The target is Squamosa promoter-binding protein 15.

Target sequence: MSWVANVMISVDAADSATVETLSEWLRTDAPRRARPDVHGVGFLKLLTSPESNQWGGWKHPECEVWAGALNHADLDALKQRVFEMPWREPNQVQLLVMDQEEGFFRMWMIRGGELRQFAPLQPNEEDEGFYLG

Starting nanobody, numbered sequentially along the chain: ELQLVESGGGLVQAGGSLTVSCAASGFTFGITTMGWSRQAPGKERELVAAIDPDGKPNYADTVKGRFTISRDNAKNTLYLQMNSLKPEDTAMYYCAAVRRLLEGDDTVFRYYWGQGTQVTVSG

Structure prediction before any mutation:
């Protein structure tokens, strides 16, 4: 039995070592939800390297993406840790998380010295018929 | 009410050492991740080190092996020991505290900053 959070993080290539540090923290120190005295929730794997060949298409990727399925992760602790890392390019950090119970990805970015969720624009009142179809 | 007061900056020769400190008040220091950022003239502010409540540090690659962040939770004080200083370390150094905020149903993380202390490395 598991409680899974599917995580992707996109970063600047200069921040590979920072993601490795984040991944080791996930492996050894990250708290579990509801059991913060139990440590370790998983790790992240680089998907965009030539060796992994996990990024499809006919071109080499022009991004650096790491991903992992985390077990019982405390998601606020994860978000706080991502915010706290000494990123060389914080404006390039894109954290995507799909909690098992939600079934879709949410996205966080660092802007203006803050980590916050970015959501798509909501339809306005003139678009109410959009959802009736 | 939240206050972060840096001290210990000054002029030091290349290769030298300096410790800056930050006195914190107005929040629960012992459960708060703290950090140091710096800003050189004409450059953007960069986080150089952070330390969690349990004392586990993280460092930017540009300072690894030369800088040591530490905290004294009994004195609500944060430290940055800087060794092997280089002219490119010249900057205003700011104490930072991570704050967790709620905006509606969303959690936002933000740094609060002090006024900074100037470190100048000559030679």
């Amino acid at each position: 039995m598991s409680w899974v959070a599917n995580v992707m993080i996109s970063v600047d290539a200069a921040d590979s070592a920072t993601v490795e540090t984040l991944s080791e923290w996930l492996r050894t120190d990250a708290p579990r939800r509801a059991r913060p005295d139990v440590h370790g929730v998983g790790f992240l794997k680089l998907l965009t390297s030539p060796e992994s060949n996990q990024w499809g298409g006919w071109k080499h990727p022009e991004c650096e993406v790491w991903a992992g399925a985390l077990n019982h992760a405390d998601l606020d602790a994860l978000k706080q840790r991502v915010f706290e890392m000494p990123w060389r390019e914080p404006n390039q950090v894109q954290l995507l998380v799909m909690d098992q119970e939600e079934g879709f990805f949410r996205m966080w970015m660092i802007r203006g010295g803050e980590l916050r969720q970015f959501a798509p624009l909501q339809p306005n009142e003139e678009d109410e018929g959009f959802y009736l179809g | 009410e939240l206050q972060l007061v840096e001290s210990g900056g000054g002029l030091v020769q290349a290769g030298g050492s300096l410790t800056v400190s930050c006195a914190a008040s107005g929040f629960t220091f012992g459960i708060t991740t703290m950090g140091w950022s710096r800003q050189a003239p004409g450059k953007e502010r960069e986080l150089v080190a952070a330390i969690d409540p349990d004392g586990k540090p993280n460092y930017a690659d540009t300072v690894k092996g030369r800088f040591t962040i530490s905290r004294d939770n009994a004195k609500n004080t944060l430290y940055l020991q800087m060794n092997s200083l280089k002219p490119e370390d010249t900057a205003m150094y700011y104490c930072a505290a991570v704050r967790r905020l709620l905006e509606g149903d969303d959690t936002v993380f933000r740094y609060y900053w002090g006024q900074g202390t100037q470190v100048t490395v000559s030679g």

All structures and changes in binding here come from computation, not measurement.

Q: Judge the nanobody's Arg110 to Lys mutant: does predicted binding to the target drop?

A: Yes, it drops steeply, so the starting design remains the parent, meaning the best design so far. In the binder's CDR3 loop, Arg110 rests against target Glu114 and forms a salt bridge with it, while lying near the like charge of target Arg116. With lysine, the nanobody cannot be placed reliably on the target. Both side chains are positive, so reach or shape may matter, but the cause is uncertain.

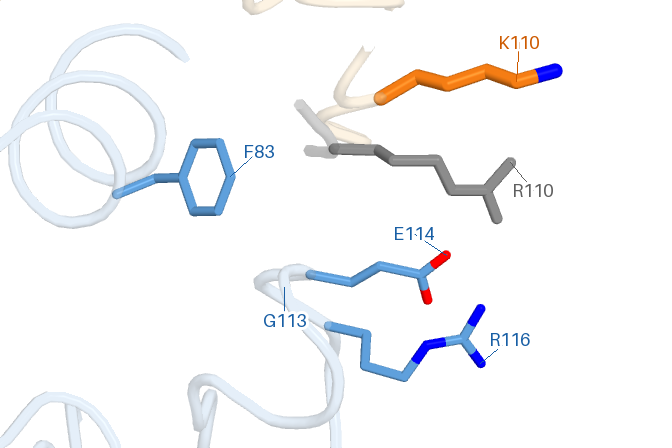
Arg110 to Lys, laid onto the parent's pose, with the old side chain gray, the new one orange, and target Phe83, Gly113, Glu114 and Arg116 blue. Throughout, dashed lines are the polar contacts of just the one model drawn; the text goes by what most predictions agree on, which may be fewer bonds.

Q: Does the Lys56 to Thr mutant show enhanced predicted affinity over the parent?

A: No, it is greatly diminished. Lys56, in CDR2, lies against target Asp29 and pairs with its negative charge. The mutant yields no dependable model of the complex. Threonine is short and neutral, so losing that salt bridge is a plausible cause.

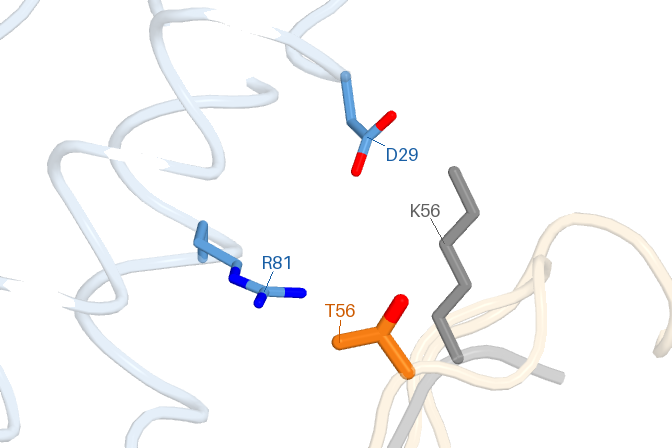
Lys56 to Thr, shown with target Asp29 and Arg81.

Q: What happens to binding of the target when the binder carries Thr107 to Asn?

A: Binding is predicted to deteriorate sharply. Thr107, in CDR3, only grazes target Asp76, Lys79, Trp108 and Leu115, yet asparagine leaves the binder without a well-defined position on the target. Such light contacts do not explain so large a loss. Perhaps threonine, which branches close to the backbone, helps shape the loop.

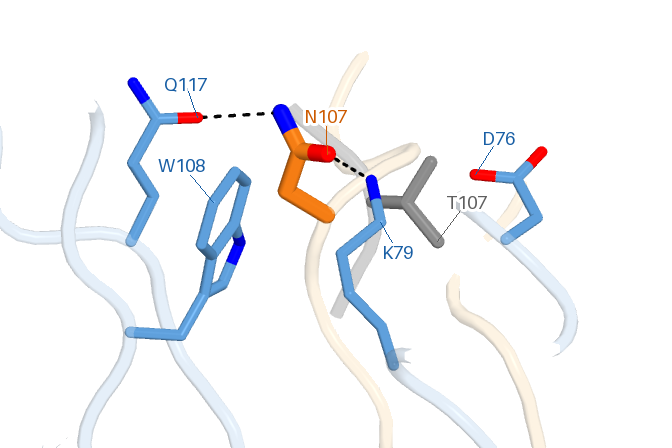
Thr107 to Asn, among target Asp76, Lys79, Trp108 and Gln117.

Q: True or false: Arg110 to Ser strengthens binding to the target.

A: True, predicted binding improves, and this mutant becomes the parent. Serine still sits against target Glu114, giving up the salt bridge but also removing a positive charge from beside target Arg116. Elsewhere in CDR3, Asp106 gains a salt bridge with target Lys79 and a hydrogen bond to target Trp108, and binder Thr107 gains a hydrogen bond to target Asp76. Given how lysine fares here, a small neutral residue may let the loop settle better than a long positive one does.

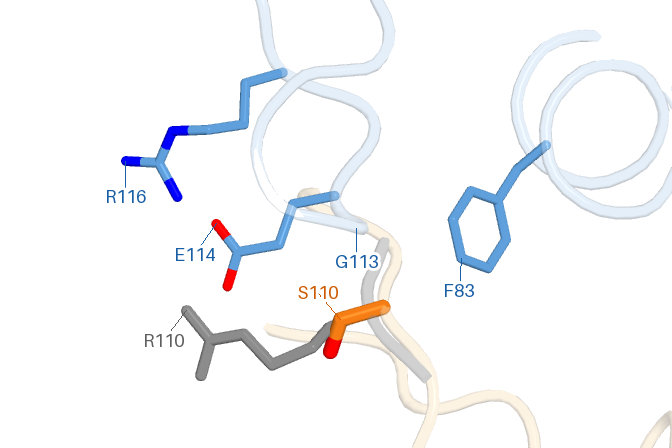
Arg110 to Ser, with target Phe83, Gly113, Glu114 and Arg116.

Q: Judge the Lys56 to Tyr mutant: does binding to the target drop?

A: Yes, it drops in the prediction, and Lys56 stays. Tyrosine trades the salt bridge with target Asp29 for packing against target Arg81. Neither a small neutral residue nor an aromatic one matches lysine, which suggests that the positive charge is what counts at this CDR2 position.

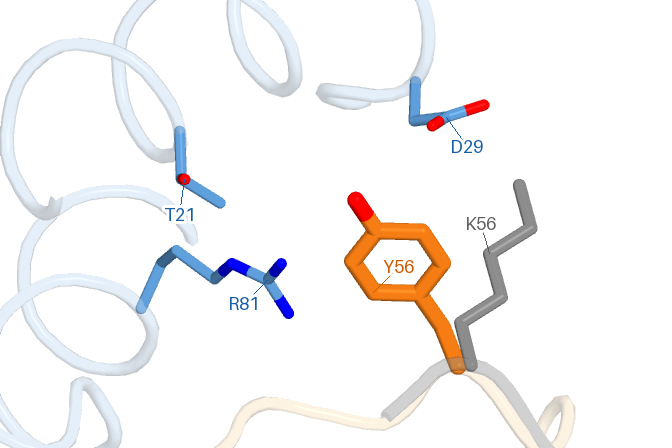
Lys56 to Tyr, near target Thr21, Asp29 and Arg81.

Q: Does the Leu101 to Arg mutant show enhanced affinity over the parent?

A: Yes, computed affinity is enhanced, and Arg101 joins Ser110 in the parent. Leucine at this CDR3 position has no lasting contact with the target. Arginine forms a salt bridge with target Glu114, and binder Thr107 now also packs against target Asp76. The new charge lies near target Arg116, but from this position the gains appear to outweigh the repulsion.

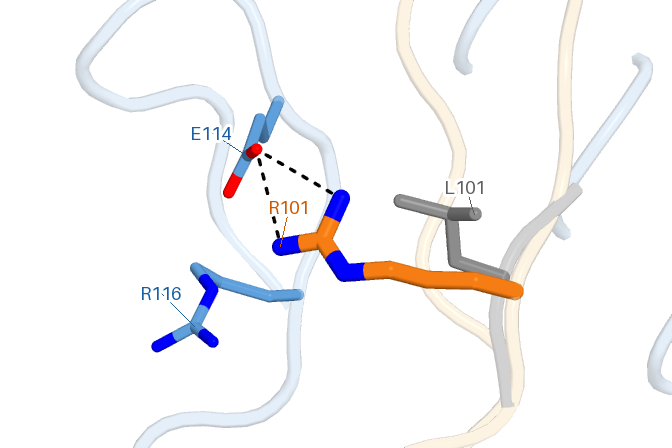
Leu101 to Arg, shown with target Glu114 and Arg116.

Q: What happens to binding when the binder carries Phe109 to Ser?

A: Modelled binding deteriorates severely. Phe109, in CDR3, nestles against Lys79, Gln80 and Phe83 on a target helix and Leu115 on a target strand, and its backbone hydrogen-bonds to that of Leu115. With serine, no convincing bound arrangement emerges. Serine could in principle make the same backbone bond, so the likely loss is the broad nonpolar surface of the ring.

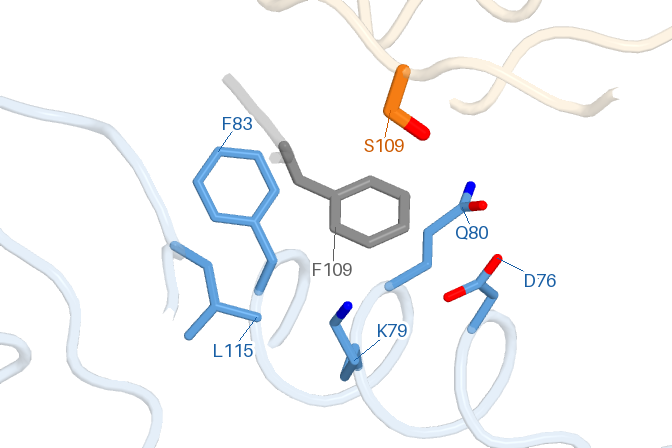
Phe109 to Ser, laid onto the parent's pose, with target Asp76, Lys79, Gln80, Phe83 and Leu115.

Q: True or false: Glu103 to Val strengthens binding to the target.

A: False; binding is expected to weaken. Glu103, in CDR3, forms a salt bridge with target Arg116, whereas valine finds no consistent partner. An acidic side chain probably suits this spot because it offsets a positive target residue that also has binder Arg101 nearby.

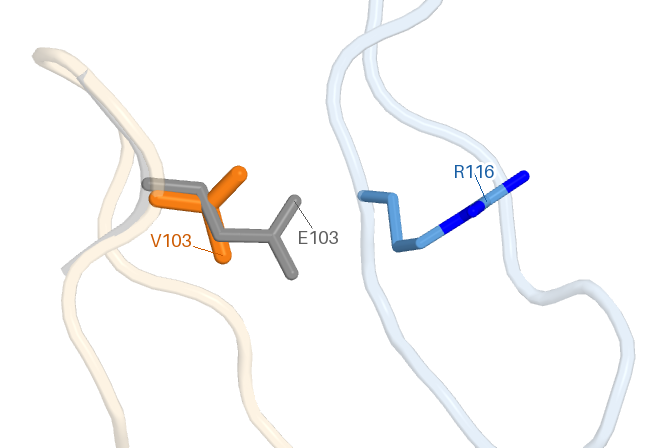
Glu103 to Val, shown with target Arg116.

Q: Judge the Tyr111 to Phe mutant: does predicted binding drop?

A: No, it climbs, and Phe111 is carried forward with Ser110 and Arg101. Both rings at this CDR3 position lie against target Phe83, and they differ only by tyrosine's hydroxyl. In CDR1, Thr33 gains a hydrogen bond to target Gln80. A less polar ring may suit its nonpolar partner better and let the binder seat a little differently.

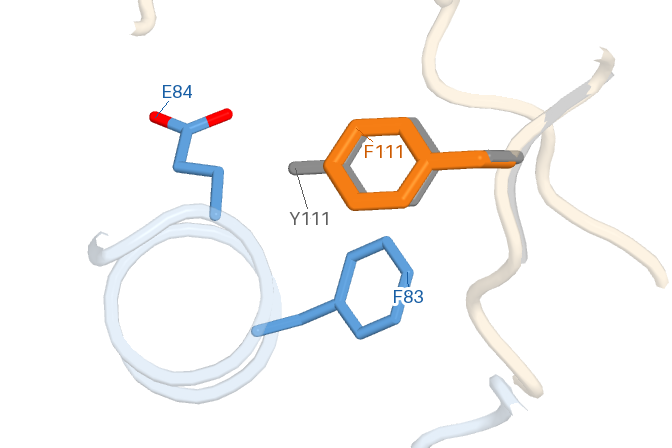
Tyr111 to Phe, beside target Phe83 and Glu84.

Q: Does the Val98 to Ile mutant show enhanced affinity over the parent?

A: No, predicted affinity is much diminished. Isoleucine touches target Gln80 and Phe83 from CDR3, just as valine does. Binder Asp106 gains a hydrogen bond to target Gln117, but binder Thr33 loses its bond to target Gln80, and the backbone of binder Thr107 loses its bond to target Lys79. The extra carbon may crowd a snug site and shift the surrounding contacts.

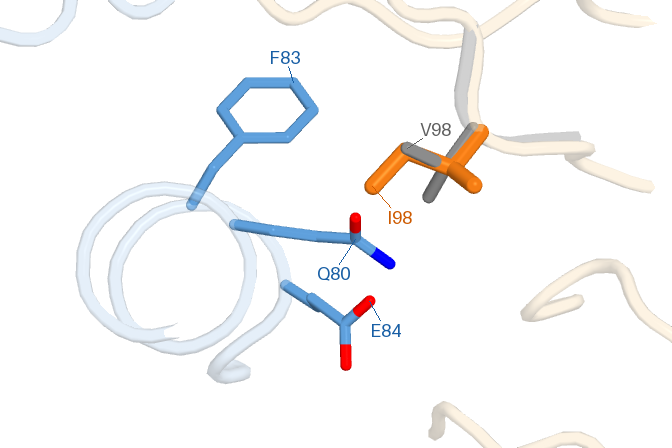
Val98 to Ile, with target Gln80, Phe83 and Glu84.

Q: What happens to binding of the target when the binder carries Thr33 to His?

A: Binding is computed to deteriorate. Thr33 hydrogen-bonds to target Gln80 and Glu84. Histidine presses against both and keeps the bond to Glu84, but not the one to Gln80. Binder Ala60 picks up a contact with target Pro86, apparently too little to compensate. Threonine's small hydroxyl seems better placed for these helix residues than a bulky ring.

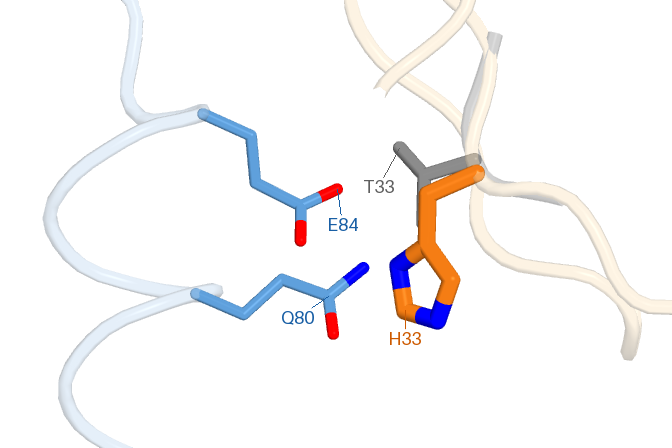
Thr33 to His, next to target Gln80 and Glu84.

Q: True or false: Phe111 to Trp strengthens binding to the target.

A: False; predicted binding is essentially unchanged, and the parent keeps Phe111. Tryptophan leans on target Phe83 as phenylalanine does and finds no further partner. The site seems to have room for a larger aromatic ring without rewarding it.

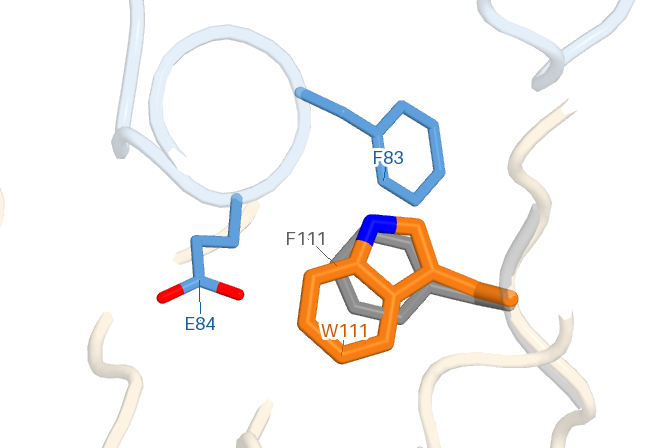
Phe111 to Trp, beside target Phe83 and Glu84.

Q: Judge the Phe109 to Tyr mutant: does binding to the target drop?

A: Yes, modelled binding drops. Tyrosine preserves the packing against target Lys79, Gln80, Phe83 and Leu115 and the backbone bond to Leu115, and it adds a hydrogen bond to the backbone of target Asp76. The contacts alone do not account for the decline. Fitting in the hydroxyl and stripping away its water may cost more than the new bond returns.

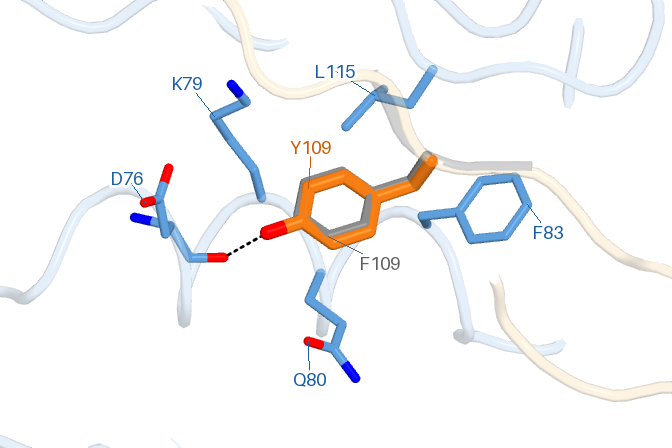
Phe109 to Tyr, among target Asp76, Lys79, Gln80, Phe83 and Leu115.

Q: Does the Asp106 to Ser mutant show enhanced affinity over the parent?

A: No, expected affinity is diminished. Asp106, in CDR3, forms a salt bridge with target Lys79 and hydrogen-bonds to target Trp108 and to the backbone of target Gln117, a residue it also rests against. Serine offers only a hydrogen bond to Gln117. Binder Thr107 loses its backbone bond to target Lys79, although binder Ala60 gains contact with target Pro86. The carboxylate probably anchors this stretch of loop in a way a hydroxyl cannot.

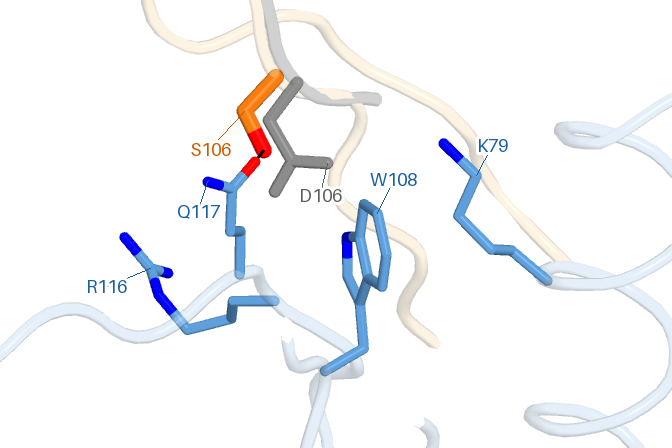
Asp106 to Ser, with target Lys79, Trp108, Arg116 and Gln117.

Q: What happens to binding when the binder carries Tyr59 to Phe?

A: Binding is predicted to stay about level, and Tyr59 is retained. Either ring at this CDR2 position merely brushes target Pro86, so the hydroxyl probably has little part in the interface.

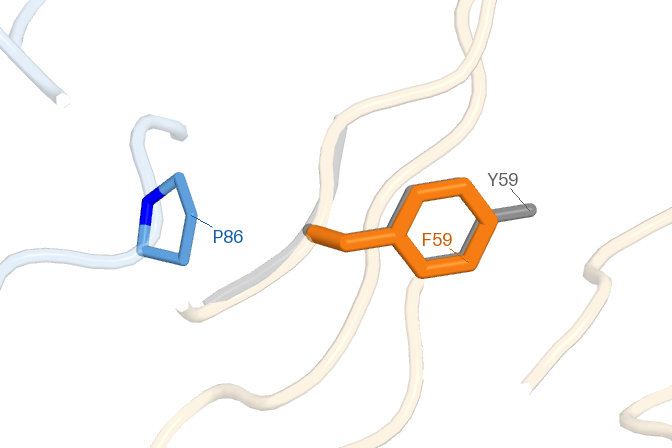
Tyr59 to Phe, shown with target Pro86.

The best design of the series carries the mutations Leu101 to Arg, Arg110 to Ser and Tyr111 to Phe. It is predicted to bind far better than the starting nanobody, and its interface is modelled with confidence.

Final sequence: ELQLVESGGGLVQAGGSLTVSCAASGFTFGITTMGWSRQAPGKERELVAAIDPDGKPNYADTVKGRFTISRDNAKNTLYLQMNSLKPEDTAMYYCAAVRRRLEGDDTVFSFYWGQGTQVTVSG

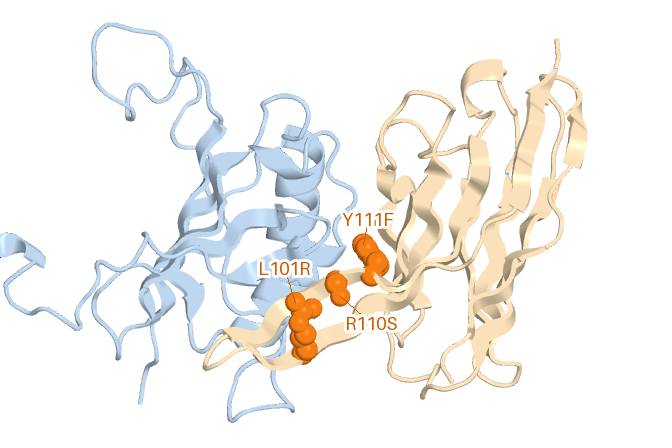
The whole final complex, with the target pale blue, the binder pale orange, and the side chains that differ from the start as orange spheres.

The predictions favor a binder that covers target Phe83 and its neighbors with closely fitted nonpolar side chains from CDR3: valine at 98, phenylalanine at 109, and phenylalanine or tryptophan at 111. Around this core they favor complementary charges, with binder Lys56, Arg101, Glu103 and Asp106 facing target Asp29, Glu114, Arg116 and Lys79, respectively. Binder Arg100 also pairs with target Asp76, though no mutant tests it. Small polar residues complete the binder's surface: threonine at 33 for target Gln80 and Glu84, threonine at 107 for target Asp76, and serine at 110 against target Glu114.

The predictions argue against removing the binder's charges at 56, 103 or 106, placing a long positive side chain at 110, or adding bulk at 33, 98 or 107. They also disfavor losing the ring at 109 or having a hydroxyl on the ring at 109 or 111, even where it makes an extra hydrogen bond.